The target is ChsH2 C-terminal OB-fold domain-containing protein.

Target sequence: MASFEAFACGGCKSLFARRHICCRRCGTPTVLPISLSGRGTLTSFTTIRVPPTVFLGQDPYDIAVIDLDEGLRVTARLMVPEGREAAIGDPAIFDEMLSYGPVFRLI

Starting antibody Fv, numbered sequentially along each chain: VH: EVQLVESGGGLVQPGGSLRLSCAASGFTIGSAWMNWVRQAPGKGLEWVGEINLNTNYRTTHYAESVKGRFTISRDDSKNSLYLQMNSLKTEDTAVYYCARLVVRRRSSGSPEQYMDPWGQGTTVTVSS VL: DIVMTQTPLSLSVTPGQPASISCKSSQSLTARDGTAFLNWVLQKPGQSPQRLIYEGSNLASGVPDRFSGSGSGTDFTLKISRVEAEDVGVYYCMQFLQSLTFGQGTKLEIK

Co-folded model of the target and the binder:
């Protein structure tokens, strides 16, 4: 199981997907790396349908907002197993980080 | 249902030691900042310390009144939080609570930060 | 450490009347987004603390709408528009900007 690498403010404990020099919420200059479980819940999703010539081999695909157990929200590609339908509230797990962003799969 | 249950309180003499336990159910204890808070008889709430939610490194912080004497730890396999109390003093007499700090942002961007749940508490009495 | 000061420390209220509790902090608790690193909790007799208000003004789930929170910077207020018997207990403000600290508590009694 892969962990989701994120960042936390040492003062107010706010979570961020990216490192910042200072906490975006409280201004504290200590924003440190932290490893999260990668477990979360599907809070929204949409299916992207595109012309075949634009995204060869990727039609159609899903984009989702995942609410991680630790409280960080991320936008990610969602992998839905064949024969399964995604529903709001479904559990999801971090799979891998790709060049265009994170990938989660339904569990 | 998310729940925290403390145990291990009792009577101990000054200078003694005691270990408190806090069992979590309904959530993974390592997914949140966990805290100990105490309440002396007839007094208000006093923060004791915290342990982070980091899966790789466990950073702790303590109130000055207990620093160097108390140690917080977490056992993820037992989903449990611990407070090791050494060199106890009469002013450490209190009900000890464990509590989860929830930290999140809504889709609107508005923050949500609060302590929930709280355990029911376990009593520590330090007396000759 | 951020010092949290509550007034009054004790409050006796006739049922149905309003109540107001002040909390002052030794430094600003206002976040960059205008919300506050401040919560209110209630400890009813014989019970553990329970959440009431988070981020200065947001009601926690299950809290009656006769409760409200307001304020910013260093000055915060909890109000109960009509006190009921179930509201008896000790009210604490607490800050989350740094190492947690609590106010001294305000004991609310009927009559």
């Amino acid at each position: 199981m892969a962990s989701f690498e994120a960042f936390a403010c040492g003062g107010c404990k706010s979570l961020f997907a990216r490192r910042h020099i200072c906490c975006r919420r409280c201004g504290t200059p200590t924003v440190l790396p932290i490893s999260l479980s990668g477990r979360g819940t599907l809070t929204s999703f949409t299916t992207i349908r595109v012309p075949p010539t634009v995204f060869l081999g990727q039609d159609p695909y899903d984009i989702a907002v995942i609410d991680l157990d630790e409280g960080l929200r991320v936008t990610a590609r969602l992998m839905v197993p064949e024969g399964r339908e995604a529903a709001i509230g479904d559990p999801a797990i971090f799979d891998e980080m790709l060049s265009y962003g994170p990938v989660f799969r339904l569990i | 249902e998310v729940q925290l249950v403390e145990s291990g309180g009792g009577l101990v003499q000054p200078g003694g030691s005691l270990r408190l336990s806090c069992a979590a159910s309904g959530f993974t204890i390592g997914s949140a900042w966990m805290n100990w808070v105490r309440q002396a008889p007839g007094k208000g709430l006093e923060w004791v310390g915290e342990i982070n939610l980091n899966t790789n490194y466990r950073t702790t912080h303590y109130a000055e009144s207990v620093k160097g004497r108390f140690t917080i730890s977490r056992d993820d396999s037992k989903n449990s939080l611990y407070l090791q109390m050494n060199s106890l003093k009469t002013e450490d007499t209190a009900v000890y609570y464990c509590a989860r700090l929830v930290v999140r942002r809504r889709s609107s961007g508005s923050p949500e930060q609060y302590m929930d749940p709280w355990g029911q508490g376990t009593t520590v009495t330090v007396s000759s | 450490d951020i010092v949290m000061t509550q007034t009054p420390l004790s409050l006796s209220v006739t049922p149905g009347q309003p109540a107001s509790i002040s909390c002052k902090s030794s430094q600003s608790l206002t976040a960059r987004d205008g919300t506050a690193f401040l919560n209110w909790v209630l400890q009813k007799p014989g019970q553990s603390p329970q959440r009431l208000i988070y981020e200065g003004s947001n009601l926690a789930s299950g809290v009656p709408d006769r409760f409200s929170g307001s304020g910013s910077g260093t000055d915060f207020t909890l109000k109960i528009s009509r006190v009921e018997a179930e509201d008896v207990g000790v009210y604490y403000c607490m800050q989350f900007l740094q190492s947690l600290t609590f106010g001294q508590g305000t004991k609310l009694e009927i009559k």

All structures and effects on binding described here are computed rather than measured.

Is the heavy Q113W mutant a stronger binder than the starting design, our first reference?

Prediction: No, it is far weaker. Heavy Gln113 hydrogen-bonds to target Arg25 and the backbone of target Cys12. A bulky indole probably cannot reproduce these bonds, though the mutant has no reliable modelled pose to inspect.

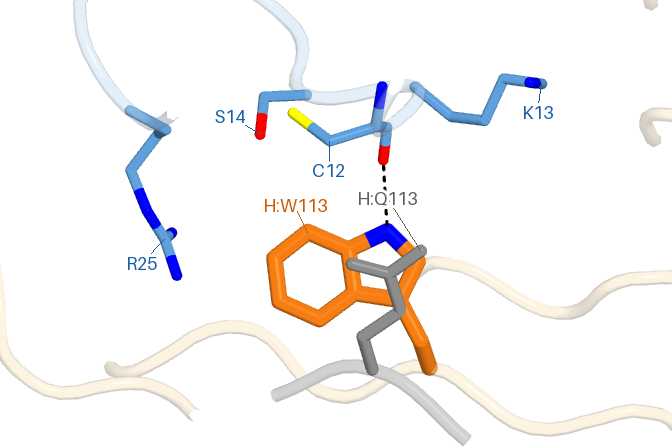
Heavy Q113W near target Cys12 and Arg25, with the old side chain gray, the new one orange and target residues blue. The close-ups each come from a single predicted structure, whose polar contacts are dashed; the text goes by what most predictions agree on, which may be fewer bonds.

What would you expect from light A31W together with light A36E?

Prediction: Expect much weaker binding. Light Ala31 rests against target Arg25, which light Ala36 only grazes. Larger side chains may crowd this spot, but the mutant cannot be placed confidently, and neither replacement can be singled out.

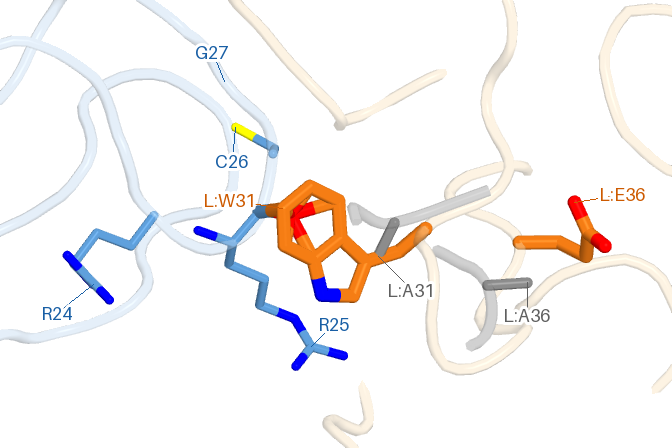
Light A31W and A36E near target Arg24, Arg25 and Cys26.

Suppose heavy R105A is introduced: what happens to binding?

Prediction: Binding increases, and this mutant becomes the reference. Heavy Arg105 sits close to target Arg25, so removing its positive charge probably relieves repulsion. Heavy Ala105 forms a backbone hydrogen bond with target Gly71, and heavy Asn54 gains a bond to the backbone of target Ser35.

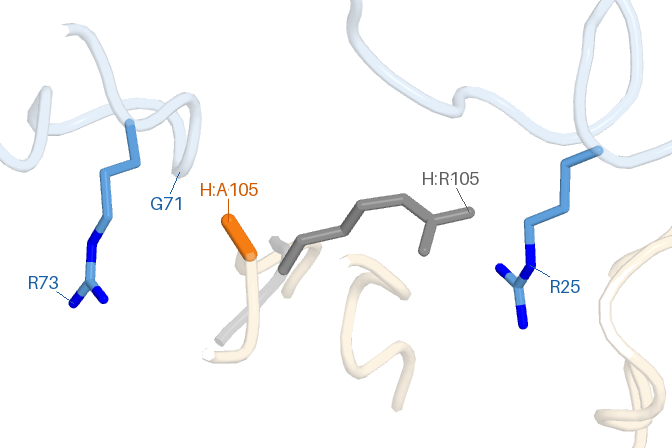
Heavy R105A near target Arg25, Gly71 and Arg73.

Is the mutant with heavy A105Q and light T30L a poorer binder than the reference?

Prediction: No, it is better, and both replacements carry forward. Heavy Gln105 keeps the bond to target Gly71, adds hydrogen bonds to the target backbone at Leu15 and Arg73, and lies against target Leu72 and Arg73. Next door, heavy Arg104 gains a salt bridge to target Asp67 and bonds to the backbone of target Leu68 and Asp69. Light position 30 makes no lasting target contact before or after, so glutamine is the likelier contributor, although no mutant isolates it.

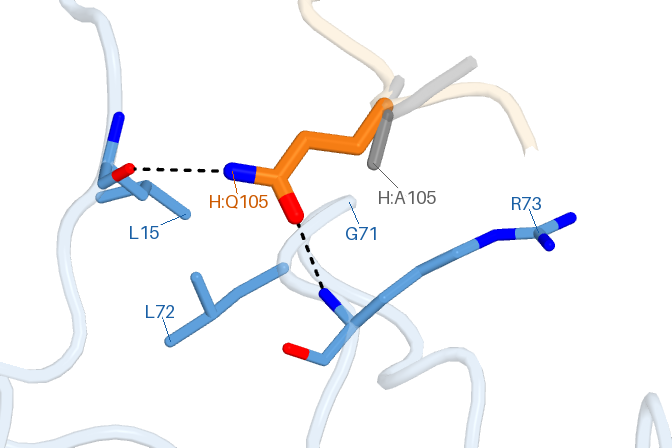
Heavy A105Q near target Leu15, Gly71, Leu72 and Arg73.

Is the mutant with heavy S31D and heavy Q105R a stronger binder?

Prediction: No, it is much weaker. Heavy Asp31 gains a salt bridge to target Arg39, but puts negative charge beside target Asp69 and Glu70, where neutral serine sat. Heavy Arg105 still touches target Arg73 but lacks glutamine's hydrogen bonds, and heavy Arg104 loses its salt bridge. Either replacement could be responsible.

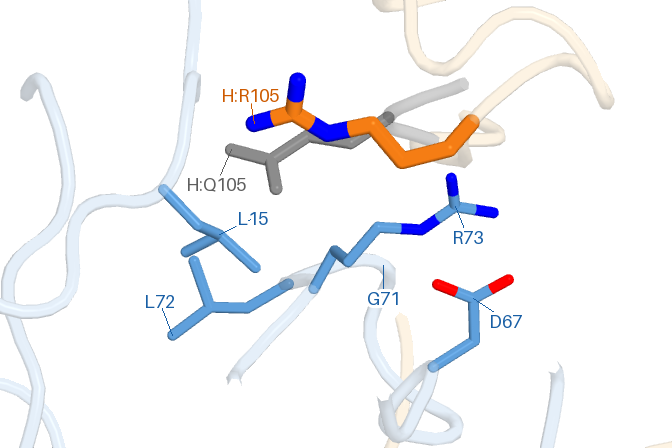
Heavy Q105R near target Asp67, Gly71 and Arg73.

What would you expect if heavy P111V were applied to the reference?

Prediction: Expect stronger binding, making this the new reference. Proline and valine both lie against target Arg25. Light Arg32 gains contact with target Arg24, while heavy Gln105 loses its contacts with target Leu15 and Leu72. These shifts do not clearly explain the gain; removing proline's rigid ring may let the loop settle.

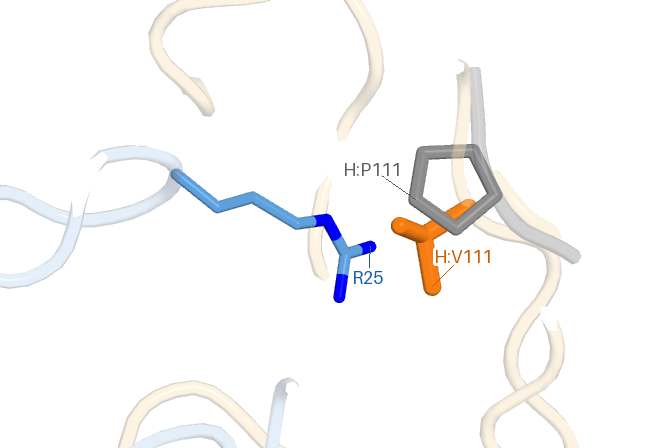
Heavy P111V beside target Arg25.

What happens to binding with heavy V103Y?

Prediction: Binding stays about the same, and the reference is kept. Heavy Val103 touches target Lys13, whereas tyrosine reaches target Ser14, Leu15 and Gly71 and hydrogen-bonds to the Leu15 backbone. Heavy Asn54 and Arg104 each lose a hydrogen bond, so gains and losses may cancel.

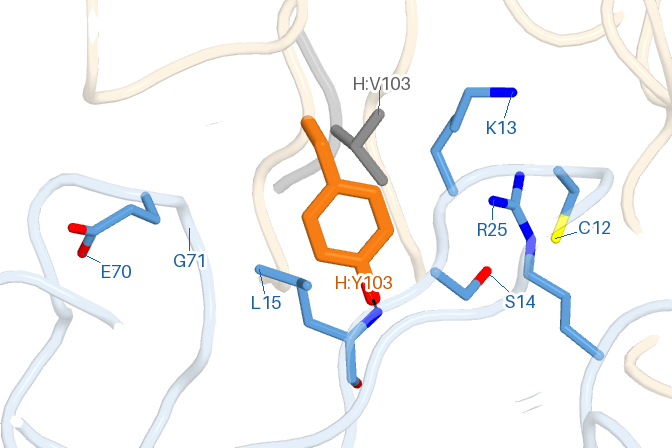
Heavy V103Y near target Lys13, Ser14, Leu15 and Gly71.

Does combining heavy L53Y and heavy R104L give a poorer binder than the reference?

Prediction: Yes, a far poorer one. Heavy Tyr53 keeps leucine's contact with target Ile34 but not with target Glu70. Heavy Leu104 no longer engages the target, its nonpolar side chain offering neither arginine's salt bridge nor its hydrogen bonds. That loss is a plausible cause, though tyrosine may contribute.

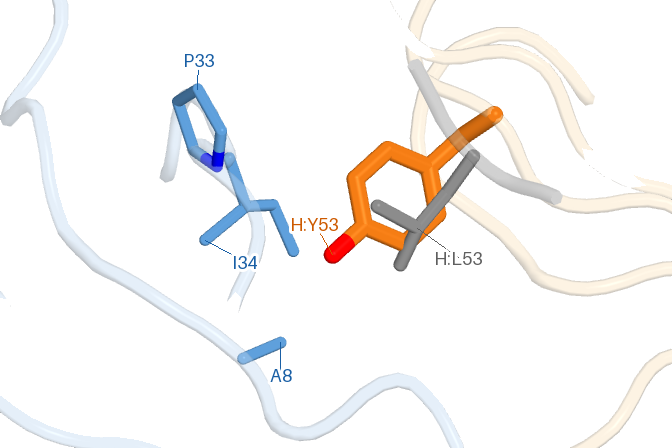
Heavy L53Y near target Pro33 and Ile34, with the old binder superimposed on the new pose.

Is the mutant with light F96I and light L97S a stronger binder?

Prediction: No, it binds about as well, and neither replacement is kept. Light position 96 only brushes target Gly11 and Cys12 with either residue. Light Ser97 trades leucine's packing against target Cys26 for a backbone hydrogen bond with target Cys12, apparently an even exchange.

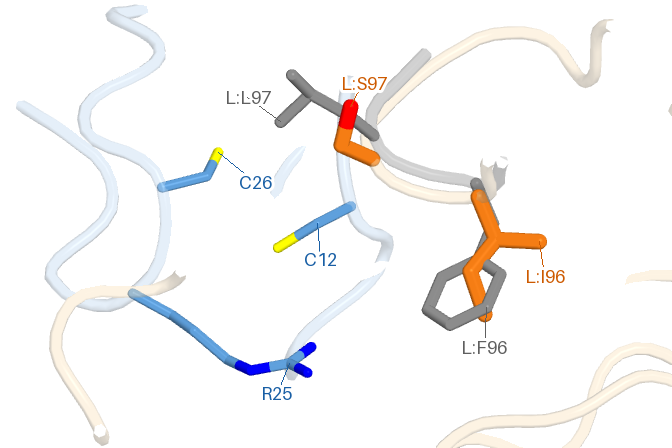
Light F96I and L97S near target Cys12, Arg25 and Cys26.

What would you expect from light R32L?

Prediction: Expect roughly unchanged binding, so the reference stands. Leucine gives up arginine's contacts with target Cys23 and Arg24 and picks up target Cys26. Both residues lie against target Arg25 and share a backbone hydrogen bond with it, which may be what matters more.

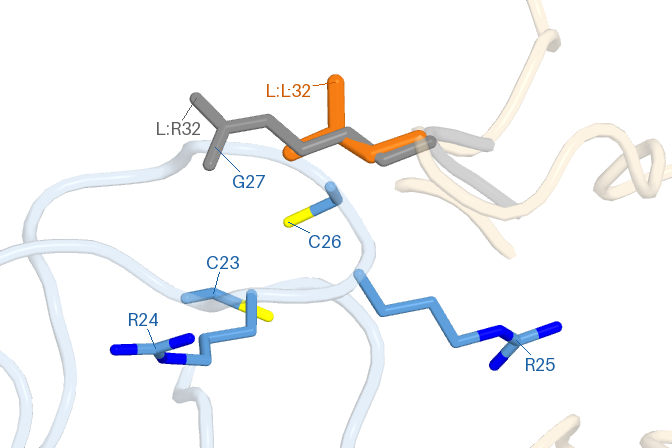
Light R32L near target Cys23, Arg24, Arg25 and Cys26.

Suppose heavy L101W is introduced: how does binding respond?

Prediction: Binding decreases sharply. Heavy Leu101 sits against target Lys13, which tryptophan hardly reaches despite its size. Heavy Val103 also loses that lysine, and heavy Arg104 loses its salt bridge to target Asp67, suggesting that the large ring displaces the CDR-H3 loop.

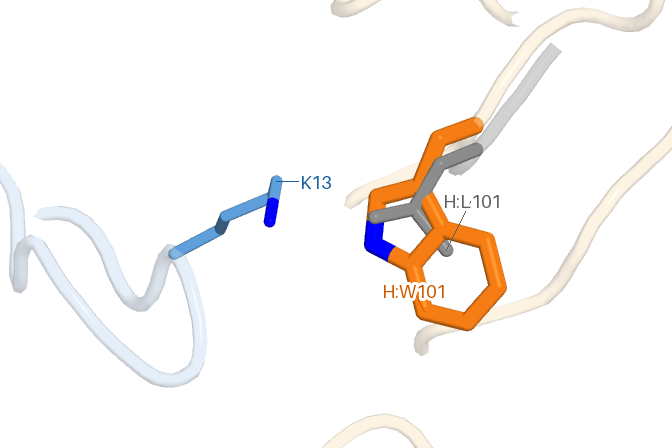
Heavy L101W beside target Lys13.

Is the heavy R104P mutant a poorer binder than the reference?

Prediction: Yes, much poorer. Proline only skims target Gly71, and arginine's bonds to target Asp67, Leu68 and Asp69 disappear. Hydrogen bonds from heavy Asn54 and Thr55 to target Ser35 are also lost. Proline may distort the loop, but this result and the mutant containing heavy R104L both point to arginine as an anchor.

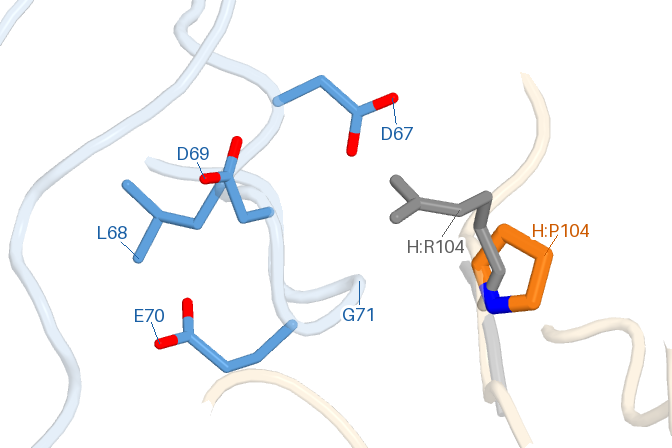
Heavy R104P near target Asp67, Leu68, Asp69 and Gly71.

Does light A31W on its own make a stronger binder?

Prediction: No, a weaker one. Light Ala31 now barely meets target Arg25, while tryptophan covers target Arg25 and Cys26. Light Arg32, however, loses contact with target Arg24, so the added bulk may disturb the loop. The earlier pairing with light A36E fares worse still, though against a different reference.

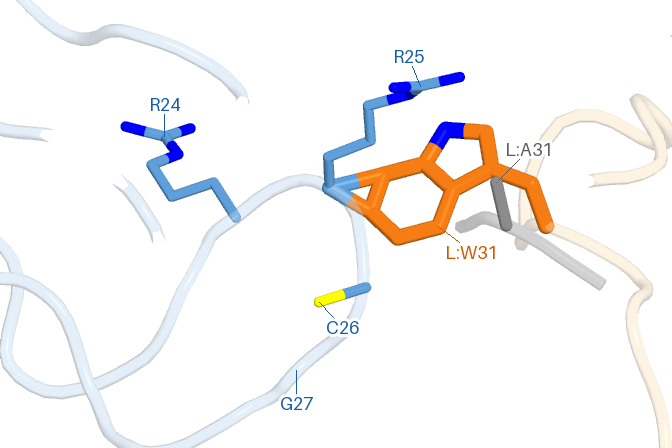
Light A31W near target Arg24, Arg25 and Cys26.

What would you expect from heavy V103P combined with light R32N?

Prediction: Expect weaker binding. Heavy Pro103 keeps valine's contact with target Lys13 and adds target Leu15. Light Asn32 holds target Arg25 but loses target Cys23 and Arg24, and heavy Ser31, Leu53 and Asn54 also lose contacts. Since light R32L tolerates similar losses at position 32, proline is a reasonable suspect, but this pair cannot settle the matter.

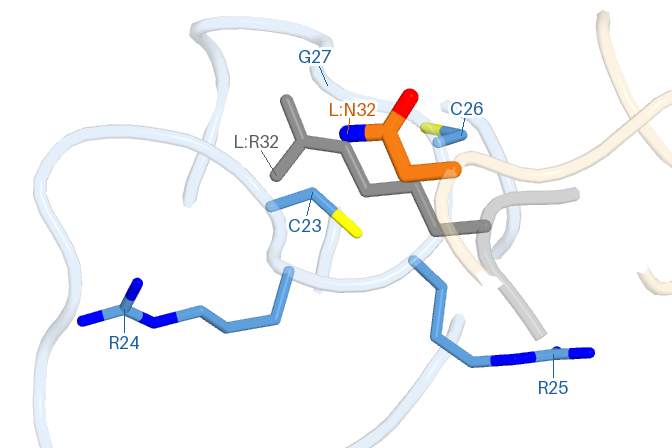
Light R32N near target Cys23, Arg24 and Arg25.

The best design overall carries heavy R105Q, heavy P111V and light T30L, and is predicted to bind far better than the start, with a confidently modelled interface.

Final sequence: VH: EVQLVESGGGLVQPGGSLRLSCAASGFTIGSAWMNWVRQAPGKGLEWVGEINLNTNYRTTHYAESVKGRFTISRDDSKNSLYLQMNSLKTEDTAVYYCARLVVRQRSSGSVEQYMDPWGQGTTVTVSS VL: DIVMTQTPLSLSVTPGQPASISCKSSQSLLARDGTAFLNWVLQKPGQSPQRLIYEGSNLASGVPDRFSGSGSGTDFTLKISRVEAEDVGVYYCMQFLQSLTFGQGTKLEIK

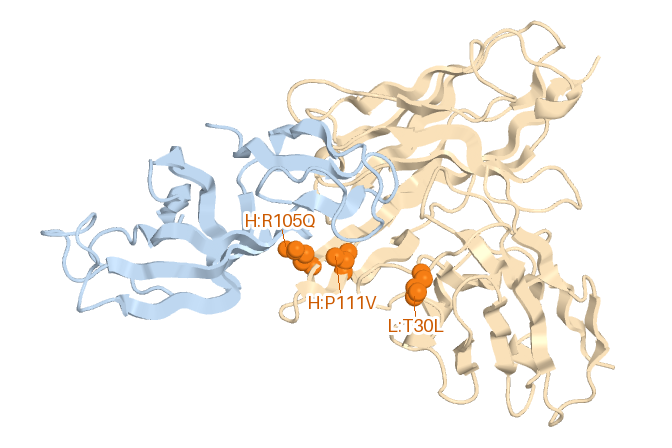
The final complex, with the target pale blue, the binder pale orange and side chains that differ from the start as orange spheres.

The predictions favor an interface built around CDR-H3: arginine at heavy 104 for target Asp67 and the adjoining backbone, and neutral, hydrogen-bonding glutamine at heavy 105 beside target Gly71 and Arg73. Around target Arg25, they favor valine at heavy 111, glutamine at heavy 113 and a small residue at light 31, while light 32 accepts arginine or leucine.

In the model, target Lys13 pairs with acidic heavy Glu50 amid hydrophobic heavy Trp33, Leu101 and Val103, the last replaceable by tyrosine. Polar heavy Asn54, Thr55 and Asn56 hold target Ser35, and aromatic light Phe37 covers target Cys12, Arg25 and Cys26, though no mutant probes these four positions.

The predictions argue against tryptophan at heavy 101, heavy 113 or light 31, against losing heavy Arg104, and against positive charge at heavy 105. More tentatively, they disfavor negative charge at heavy 31 and proline at heavy 103.